# Questions for a Helical Groove: Designing a Minibinder against a FAR1-RELATED SEQUENCE 5-like Protein

What should a small protein do with a tryptophan that sits where a helix gives way to a loop? That residue is the most distinctive feature of the site considered here, on protein FAR1-RELATED SEQUENCE 5-like isoform X2, from the plant order Caryophyllales. Structures and outcomes alike are computed, not measured, so every effect on binding below is a forecast from a model.

Target sequence: MNILHKKIIVNNSKVNIGPVTTFRMMKEIVGGYENIGASKEDFKNFHRDLKAYIQGSDAQMFVDNFTNKKLMWSAFFFDFEMNEDYCLCRALWADPLCKKSYALFGDMVSFDTTYQTNRYNMVFTPFTGVDHHKNCINFAAGFIAKEDIVSFEWMFRSFLRQWVGMNLIV

The binder is a minibinder of 66 residues, built from three helices.

Starting binder sequence: NKKKRKKLKKFLKMMKSSMKEVMKLMREAIENDLSNEKYRKKAKKLIRKYMKEYPEFKEEFEEVLQ

The two are predicted to dock like this:
Amino acid sequence: MNILHKKIIVNNSKVNIGPVTTFRMMKEIVGGYENIGASKEDFKNFHRDLKAYIQGSDAQMFVDNFTNKKLMWSAFFFDFEMNEDYCLCRALWADPLCKKSYALFGDMVSFDTTYQTNRYNMVFTPFTGVDHHKNCINFAAGFIAKEDIVSFEWMFRSFLRQWVGMNLIV
Amino acid sequence: NKKKRKKLKKFLKMMKSSMKEVMKLMREAIENDLSNEKYRKKAKKLIRKYMKEYPEFKEEFEEVLQ
């Protein structure tokens, strides 16, 4: 698999086009599958490896961003886990001490576990409330790589540790 | 399988309920100017209630109680 193949796979993945679709597009460009010079499996394997590399880099930038928020705002909490490939498996973050907004306006809390659809198939779990202007506000959010009990147990333990152990500052 | 999905569904129900109650308690504690100690005492009492109601998930609560 040559550099042109790799560039096309990279560019198409940036716009959410998978490696199988990319392989079919390449067939049309070069006039047949026999003219590509690589297999469909080669395209799938490179895309998988690229995805793992990007996810690791995105995970570190994600961690750095929340670490900076924690330094600027001591009541902000953030927790995460990475796997052995340095991919983000789980994360939870919150500003539990937006208490002026929450104490004065927050009436409802919802927790939703049905959203996924980033390019890494991570499940996004927003925690929302409504302020007195009827605006939806997020008090917390999380990511998990799988909808399994282990991931939700981790998220729940992280939540309890942070919210139950929190200092009520103002 | 069915047993794993049933356990997950029950866990999510418990998780949603307990998280709502903890956040509600924290809001009330802030509104009433409770000390950190009083807030934590009330929160741990709430957690013990959930441990009794959901004994199959008590390990998820134990770290918080120490």
């Amino acid at each position: 698999m040559n550099i042109l193949h790799k560039k096309i796979i990279v560019n198409n993945s940036k716009v959410n086009i998978g490696p199988v679709t990319t392989f079919r597009m390449m067939k049309e460009i070069v006039g047949g599958y026999e003219n590509i010079g690589a297999s469909k499996e080669d395209f799938k394997n490179f895309h998988r490896d690229l995805k793992a590399y990007i996810q690791g880099s995105d995970a570190q930038m994600f961690v750095d961003n929340f670490t900076n928020k924690k330094l600027m705002w001591s009541a902000f909490f953030f927790d995460f886990e990475m796997n052995e490939d340095y991919c983000l498996c789980r994360a939870l973050w919150a500003d539990p001490l937006c208490k002026k907004s929450y104490a004065l306006f927050g009436d409802m809390v919802s927790f939703d576990t049905t959203y996924q659809t980033n390019r890494y198939n991570m499940v996004f779990t927003p925690f929302t409330g409504v302020d007195h202007h009827k605006n939806c506000i997020n008090f917390a959010a999380g990511f998990i790589a799988k909808e399994d009990i282990v991931s939700f147990e981790w998220m729940f333990r992280s939540f309890l540790r942070q919210w139950v152990g929190m200092n009520l500052i103002v | 399988n069915k047993k794993k999905r049933k356990k997950l569904k029950k866990f999510l129900k418990m998780m949603k309920s307990s998280m709502k109650e903890v956040m509600k308690l924290m809001r009330e504690a802030i509104e009433n100017d409770l000390s950190n100690e009083k807030y934590r005492k009330k929160a741990k009492k709430l957690i013990r209630k959930y441990m009794k109601e959901y004994p199959e998930f008590k390990e998820e609560f134990e770290e918080v109680l120490q």

The tryptophan is the target's Trp163. It lies near the end of a helix that also presents Ile149, Phe152, Phe156, Leu160 and Val164, a greasy stripe edged by the charged Glu153, Arg157 and Arg161. Strand residues Phe111 and Phe127 extend the nonpolar surface, and the loop from Met166 to Ile169 offers exposed backbone. The binder's helix 1 runs along the stripe, helix 2 meets the loop, and helix 3 lies by the charged edge.

## 1. Methionine 15 to glutamine

Can a polar side chain replace a greasy one in the middle of helix 1? The binder's Met15 packs against the target's Phe111, Met155 and Phe156. With this mutation the modelled interface deteriorates, and the starting design stays the running best. Gln15 keeps only Phe156. A likely reason is that a polar amide suits this nonpolar pocket less well than methionine does.

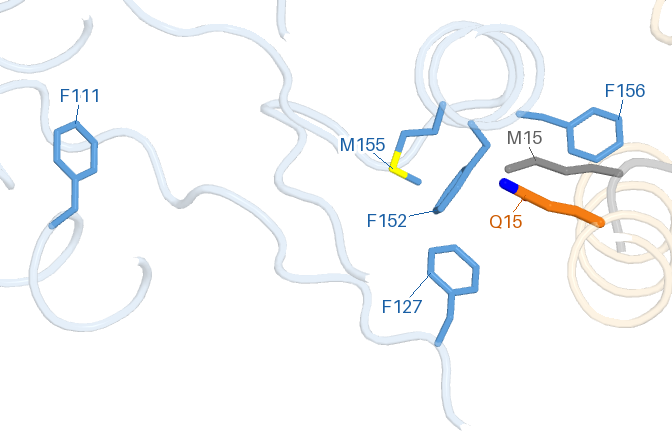
Binder mutation methionine 15 to glutamine beside target residues Phe111, Phe127, Phe152, Met155 and Phe156, with the old side chain gray, the new one orange and the target's residues blue. Only one of the repeated predictions is pictured each time, with dashes for its possible hydrogen bonds; the text counts only contacts that most of the models share.

## 2. Asparagine 36 to aspartate

What if a neutral amide becomes a negative charge of nearly the same size? On helix 2, the binder's Asn36 packs on the target's Asn167, and its side chain hydrogen-bonds to that residue and to the backbone of Leu168. The candidate is predicted to weaken binding, so it is set aside. Asp36 keeps the packing and the bond to Leu168's backbone but loses the one to Asn167. The acid probably cannot satisfy both partners as the amide does.

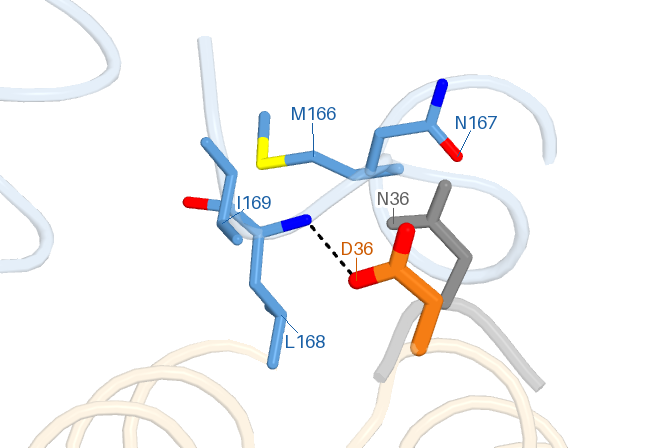
Binder mutation asparagine 36 to aspartate, with target residues Met166, Asn167, Leu168 and Ile169.

## 3. Isoleucine 47 to leucine

Does the shape of a nonpolar side chain matter at the far end of helix 2? The binder's Ile47 rests on the target's Val164. This mutation leaves the predicted affinity about where it was, and the running best is unchanged. Leu47 touches Leu160 instead of Val164. One greasy contact replaces another, which may be why so little changes.

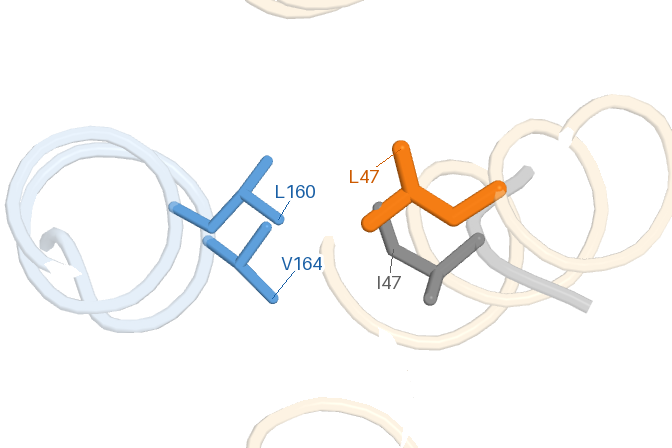
Binder mutation isoleucine 47 to leucine, with target residues Leu160 and Val164.

## 4. Tyrosine 39 to arginine

Could a long, positively charged side chain stand in for an aromatic one beside the tryptophan? The binder's Tyr39, on helix 2, hydrogen-bonds through its side chain to the backbone of the target's Trp163 and packs on Leu168. The mutation is expected to reduce affinity greatly, and the running best stands. The model finds no placement it can trust, so there are no new contacts to read. Arginine can form hydrogen bonds, but it lacks the aromatic ring, and that may be the loss that counts.

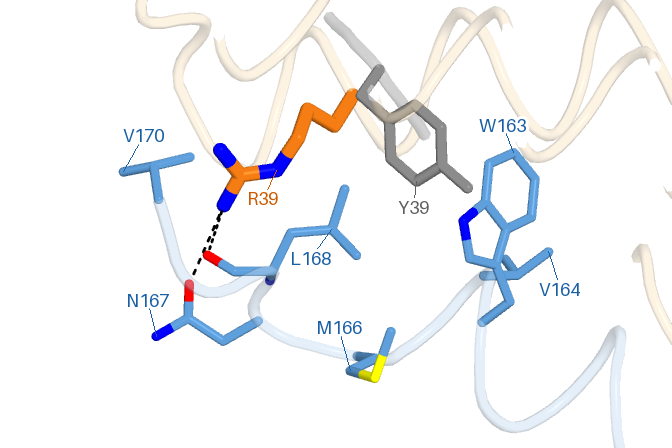
Binder mutation tyrosine 39 to arginine, with target residues Trp163, Val164, Met166, Asn167, Leu168 and Val170.

## 5. Glutamate 60 to methionine

Is a charge worth keeping when it has both a friend and a rival nearby? On helix 3, the binder's Glu60 forms a salt bridge with the target's Arg157 but also sits close to the like-charged Glu153, while packing on Glu153 and Phe156. The candidate is predicted to strengthen binding and becomes the running best, so Met60 is carried forward. Met60 packs on Glu153, Phe156 and Arg157. Relief from the like charge plausibly outweighs the lost salt bridge.

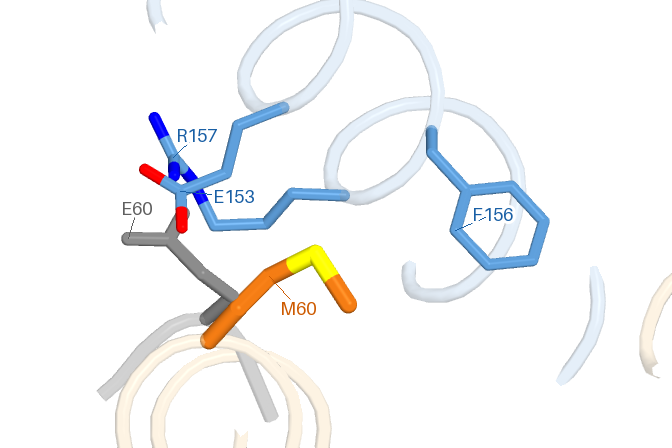
Binder mutation glutamate 60 to methionine, with target residues Glu153, Phe156 and Arg157.

## 6. Tyrosine 39 to methionine

If the region is greasy, will a flexible nonpolar side chain do at position 39? In the running best, the binder's Tyr39 hydrogen-bonds to both the backbone and the side chain of the target's Trp163, and packs on Trp163 and Leu168. The modelled interface deteriorates badly, and the tyrosine stays. Met39 packs only on Met166. Methionine's side chain has neither the ring nor the hydroxyl group, which fits the loss of those contacts.

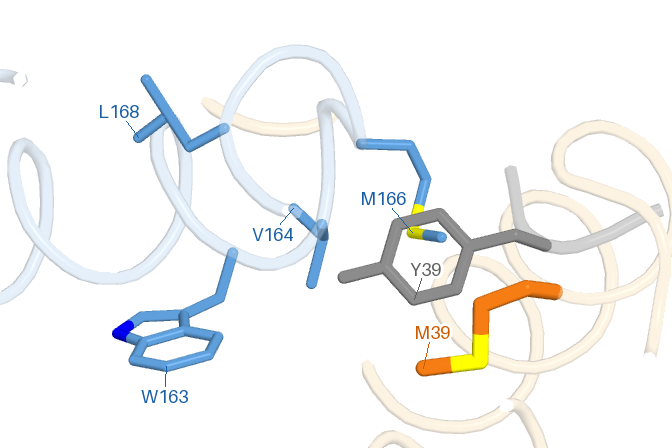
Binder mutation tyrosine 39 to methionine, with target residues Trp163, Val164, Met166 and Leu168.

## 7. Glutamate 63 to aspartate

How much does one methylene group matter to a salt bridge? On helix 3, the binder's Glu63 packs on the target's Arg157 and forms a salt bridge with it, while its backbone hydrogen-bonds to Arg161. Shortening the side chain makes no clear difference to predicted binding, and the running best is kept. Asp63 retains the packing and the backbone bond but not the salt bridge. That bridge may therefore contribute little here.

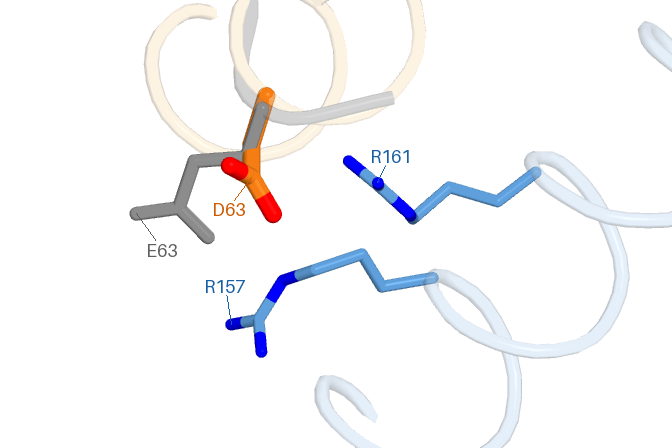
Binder mutation glutamate 63 to aspartate, with target residues Arg157 and Arg161.

## 8. Asparagine 32 to lysine

What can a mutation do where the binder touches nothing? The binder's Asn32, at the end of helix 1, has no steady contact with the target. The candidate ranks level with the running best, which is retained. Lys32 finds no steady contact either, and a new charge facing no partner would be expected to matter little.

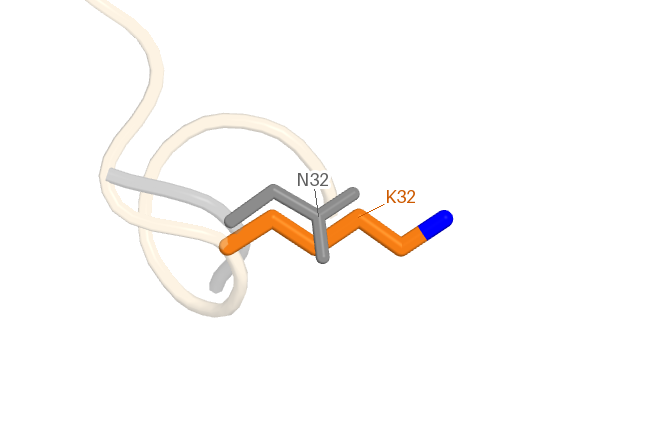
Binder mutation asparagine 32 to lysine, with no target residue close enough to be drawn.

## 9. Tyrosine 39 to lysine

Does a slimmer positive charge fare differently from arginine beside Trp163? The binder's Tyr39 still has its hydrogen bonds to that target residue and its packing on Trp163 and Leu168. The mutation is predicted to weaken binding severely, so the running best remains. Again the model gives no dependable pose, and the new contacts stay unknown. Lysine, like arginine, offers a charge but no aromatic ring.

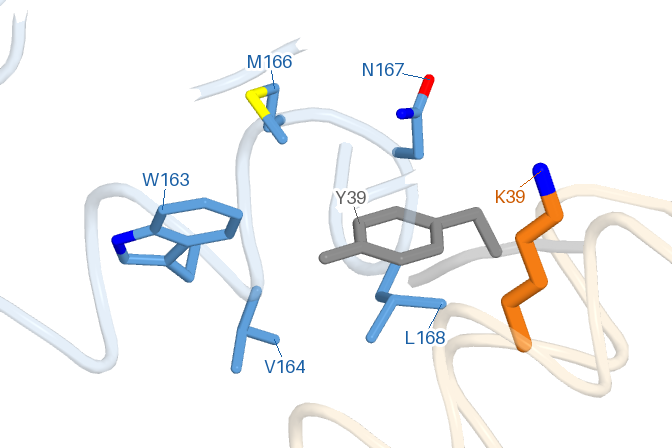
Binder mutation tyrosine 39 to lysine, with target residues Trp163, Val164, Met166, Asn167 and Leu168.

## 10. Methionine 23 to glycine

What happens if a side chain with three nonpolar neighbors is simply removed? The binder's Met23, on helix 1, packs on the target's Pro96, Phe139 and Phe159. The candidate is expected to enhance affinity, and Gly23 joins Met60 in the running best. The glycine only brushes Tyr102, Ala103, Gly106 and Asp107. Nearby, Met19's backbone gains a hydrogen bond to Tyr102 and Lys20 packs on Asp107. Perhaps the smaller residue lets the helix sit better against this part of the target.

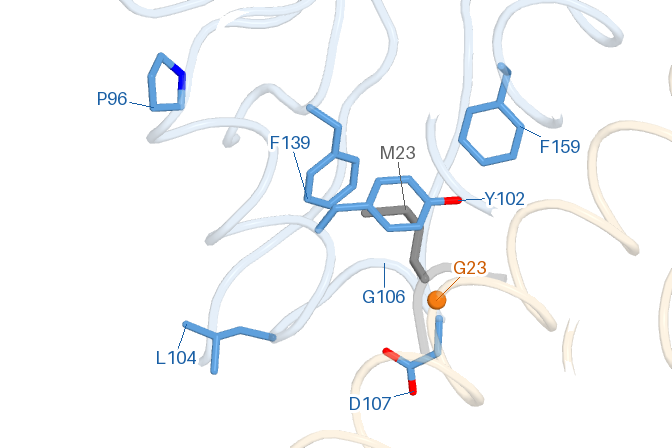
Binder mutation methionine 23 to glycine, with target residues Pro96, Tyr102, Leu104, Gly106, Asp107, Phe139 and Phe159.

## 11. Glycine 23 to valine

Would a modest side chain at the same position be a good compromise? The binder's Gly23 makes only light contact with the target's Tyr102, Ala103, Gly106 and Asp107. With valine, the modelled interface deteriorates, and the glycine stays. Val23 packs on Phe139, but Met19's backbone loses its hydrogen bond to Tyr102. As with methionine, the likely problem is bulk where there is little room for it.

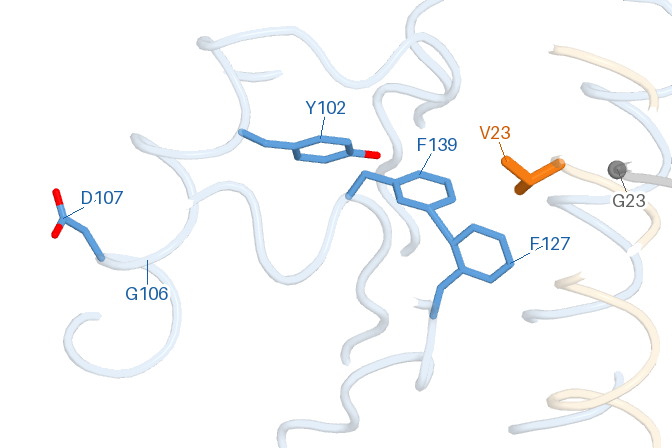
Binder mutation glycine 23 to valine, with target residues Tyr102, Gly106, Asp107, Phe127 and Phe139.

## 12. Valine 22 to leucine

Next door, can a slightly larger nonpolar side chain find more to hold? The binder's Val22 packs on the target's Phe159. This mutation is predicted to strengthen binding, so Leu22 is carried forward with Met60 and Gly23. Leu22 packs on Tyr102 instead, and Gly23's backbone gains a hydrogen bond to that same residue. The extra length probably helps leucine reach the tyrosine.

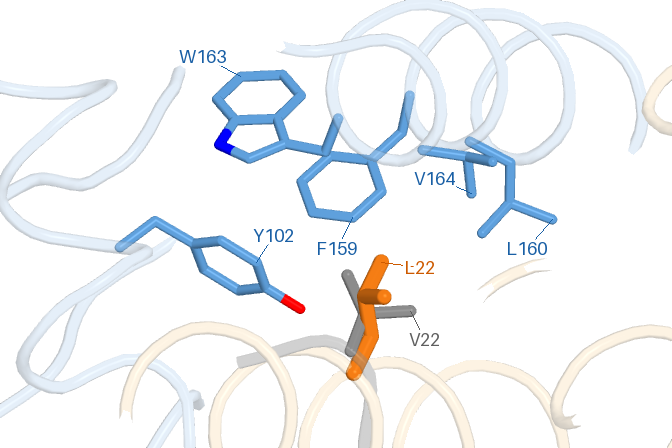
Binder mutation valine 22 to leucine, with target residues Tyr102, Phe159, Leu160, Trp163 and Val164.

## 13. Methionine 26 to arginine

If the loop has free backbone, should helix 1 reach for it? The binder's Met26 packs on the target's Tyr102, Ala103 and Trp163. The mutation is expected to reduce affinity, and the running best holds. Yet Arg26 hydrogen-bonds to the backbones of Trp163, Met166 and Asn167 while still packing on Tyr102. The contacts at this position alone do not explain the result; losses nearby, including Leu22's packing on Tyr102, may contribute.

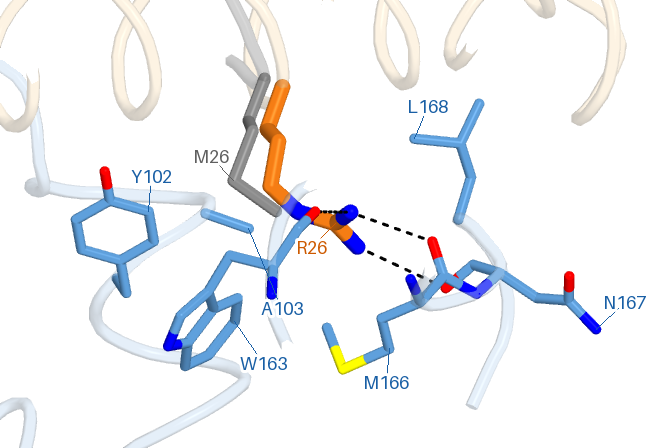
Binder mutation methionine 26 to arginine, with target residues Tyr102, Ala103, Trp163, Met166, Asn167 and Leu168.

## 14. Methionine 15 to glutamine, again

Does an earlier question get a new answer once the surroundings have changed? In the running best, the binder's Met15 packs on the target's Phe111, Phe127 and Phe156. The candidate is predicted to weaken binding, as it was in the starting design, and is not kept. Gln15 holds Phe111 and Phe156 but loses Phe127. The polar amide again seems a poor match for a cluster of phenylalanines.

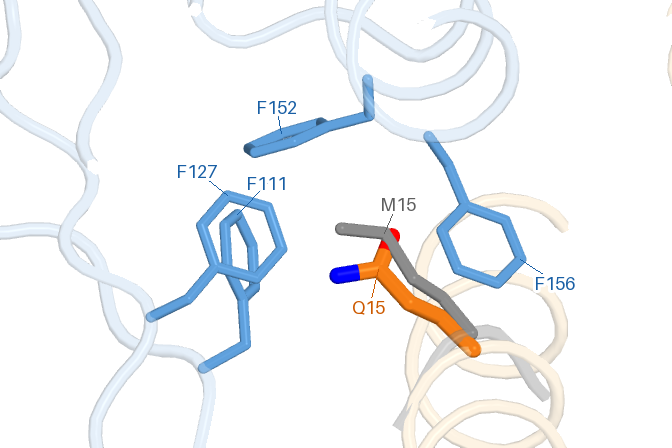
Binder mutation methionine 15 to glutamine in the later design, with target residues Phe111, Phe127, Phe152 and Phe156.

## 15. Tyrosine 39 to histidine

Can a smaller ring, still able to hydrogen-bond, replace the tyrosine? The binder's Tyr39 now bonds to the backbone of the target's Trp163 and packs on Leu168. The modelled interface deteriorates, though less drastically than with the other replacements so far at this position. The running best is unchanged. His39 keeps Leu168 but loses the bond to Trp163, perhaps because its side chain is shorter.

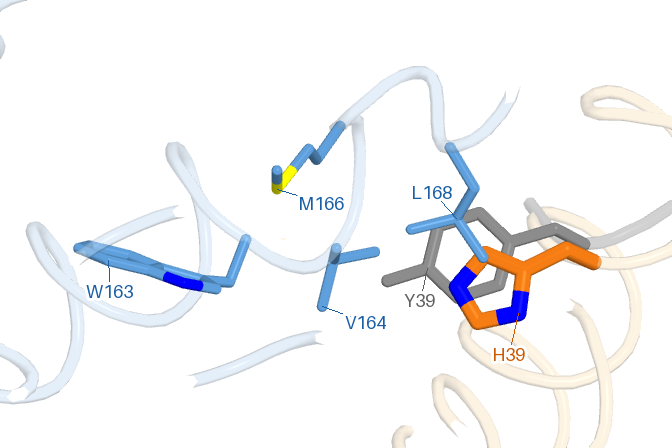
Binder mutation tyrosine 39 to histidine, with target residues Trp163, Val164, Met166 and Leu168.

## 16. Arginine 40 to lysine

Does it matter which positive side chain meets the loop? On helix 2, the binder's Arg40 hydrogen-bonds to the backbone of the target's Gly165 and to Asn167. Predicted affinity holds steady, and the running best is not replaced. Lys40 packs on Gly165 and keeps its bond to Asn167. The shared positive charge and the surviving bond may account for the tolerance.

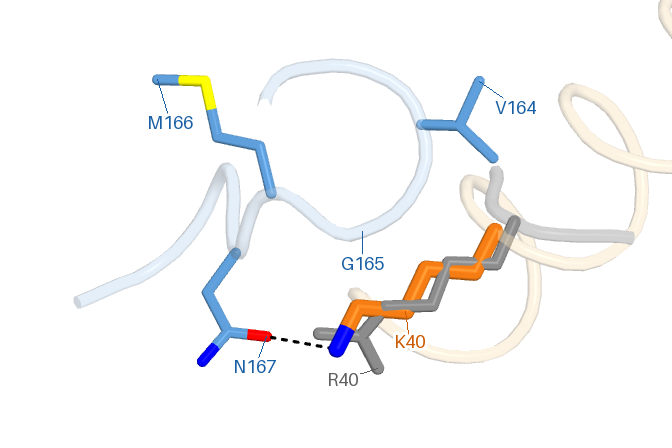
Binder mutation arginine 40 to lysine, with target residues Val164, Gly165, Met166 and Asn167.

## 17. Tyrosine 39 to aspartate

And a short, negatively charged side chain beside Trp163? The binder's Tyr39 still hydrogen-bonds to that target residue's backbone and packs on Leu168. The mutation is predicted to weaken binding by a wide margin, leaving the running best in place. No reliable pose emerges, so the new contacts cannot be described. Aspartate is small and charged, with no ring to cover Leu168.

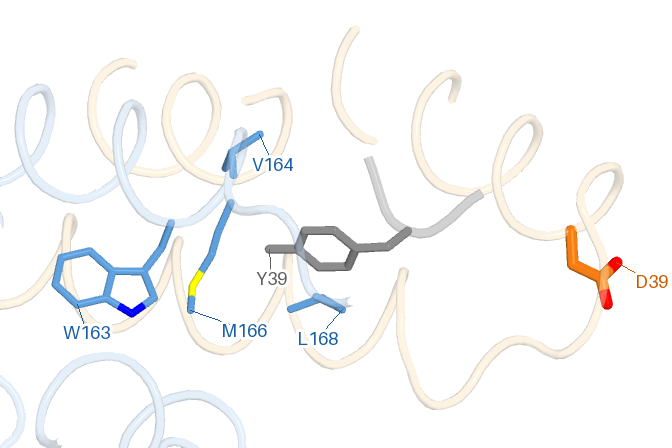
Binder mutation tyrosine 39 to aspartate, laid onto the earlier design's pose, with target residues Trp163, Val164, Met166 and Leu168.

## What does this target want from a binder?

The overall best design carries three mutations: glutamate 60 to methionine, methionine 23 to glycine and valine 22 to leucine. Together they are predicted to bind far more strongly than the start.

Final binder sequence: NKKKRKKLKKFLKMMKSSMKELGKLMREAIENDLSNEKYRKKAKKLIRKYMKEYPEFKEMFEEVLQ

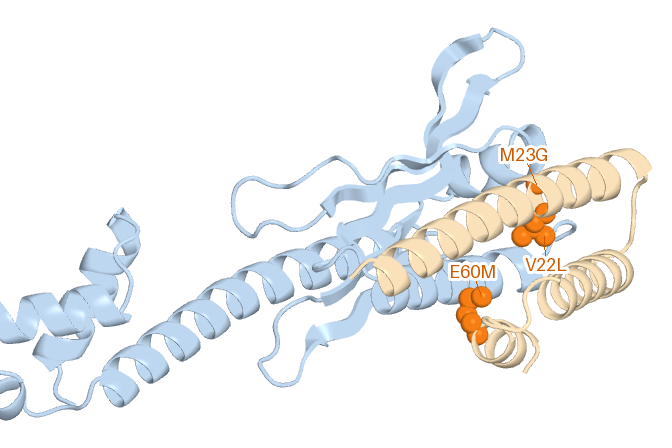
The whole final complex, with the target pale blue, the binder pale orange and the side chains that differ from the start shown as orange spheres.

The predictions favor a tyrosine at binder position 39 above all. It joins a hydrogen bond at Trp163 to packing on Leu168, and arginine, lysine, methionine, histidine and aspartate all fare worse, histidine least badly.

Along helix 1, they favor nonpolar side chains facing the target's phenylalanines: methionine rather than glutamine at 15, and leucine over valine at 22, near Tyr102. Position 23 wants almost no side chain, since both methionine and valine rank below glycine. Methionine also outranks arginine at 26, despite arginine's new hydrogen bonds, so counting polar contacts is a poor guide there.

On helix 2, asparagine at 36 is preferred to aspartate where it meets Asn167 and Leu168. Position 40 accepts arginine or lysine, and 47 accepts isoleucine or leucine. On helix 3, methionine is favored over glutamate at 60, close to the target's Glu153, while 63 tolerates either acid.

What should a designer avoid? The predictions argue against polar side chains among the phenylalanines, bulk at 23, a negative charge beside Glu153, and any tested substitute for Tyr39. Whether these preferences hold in a real complex remains unknown.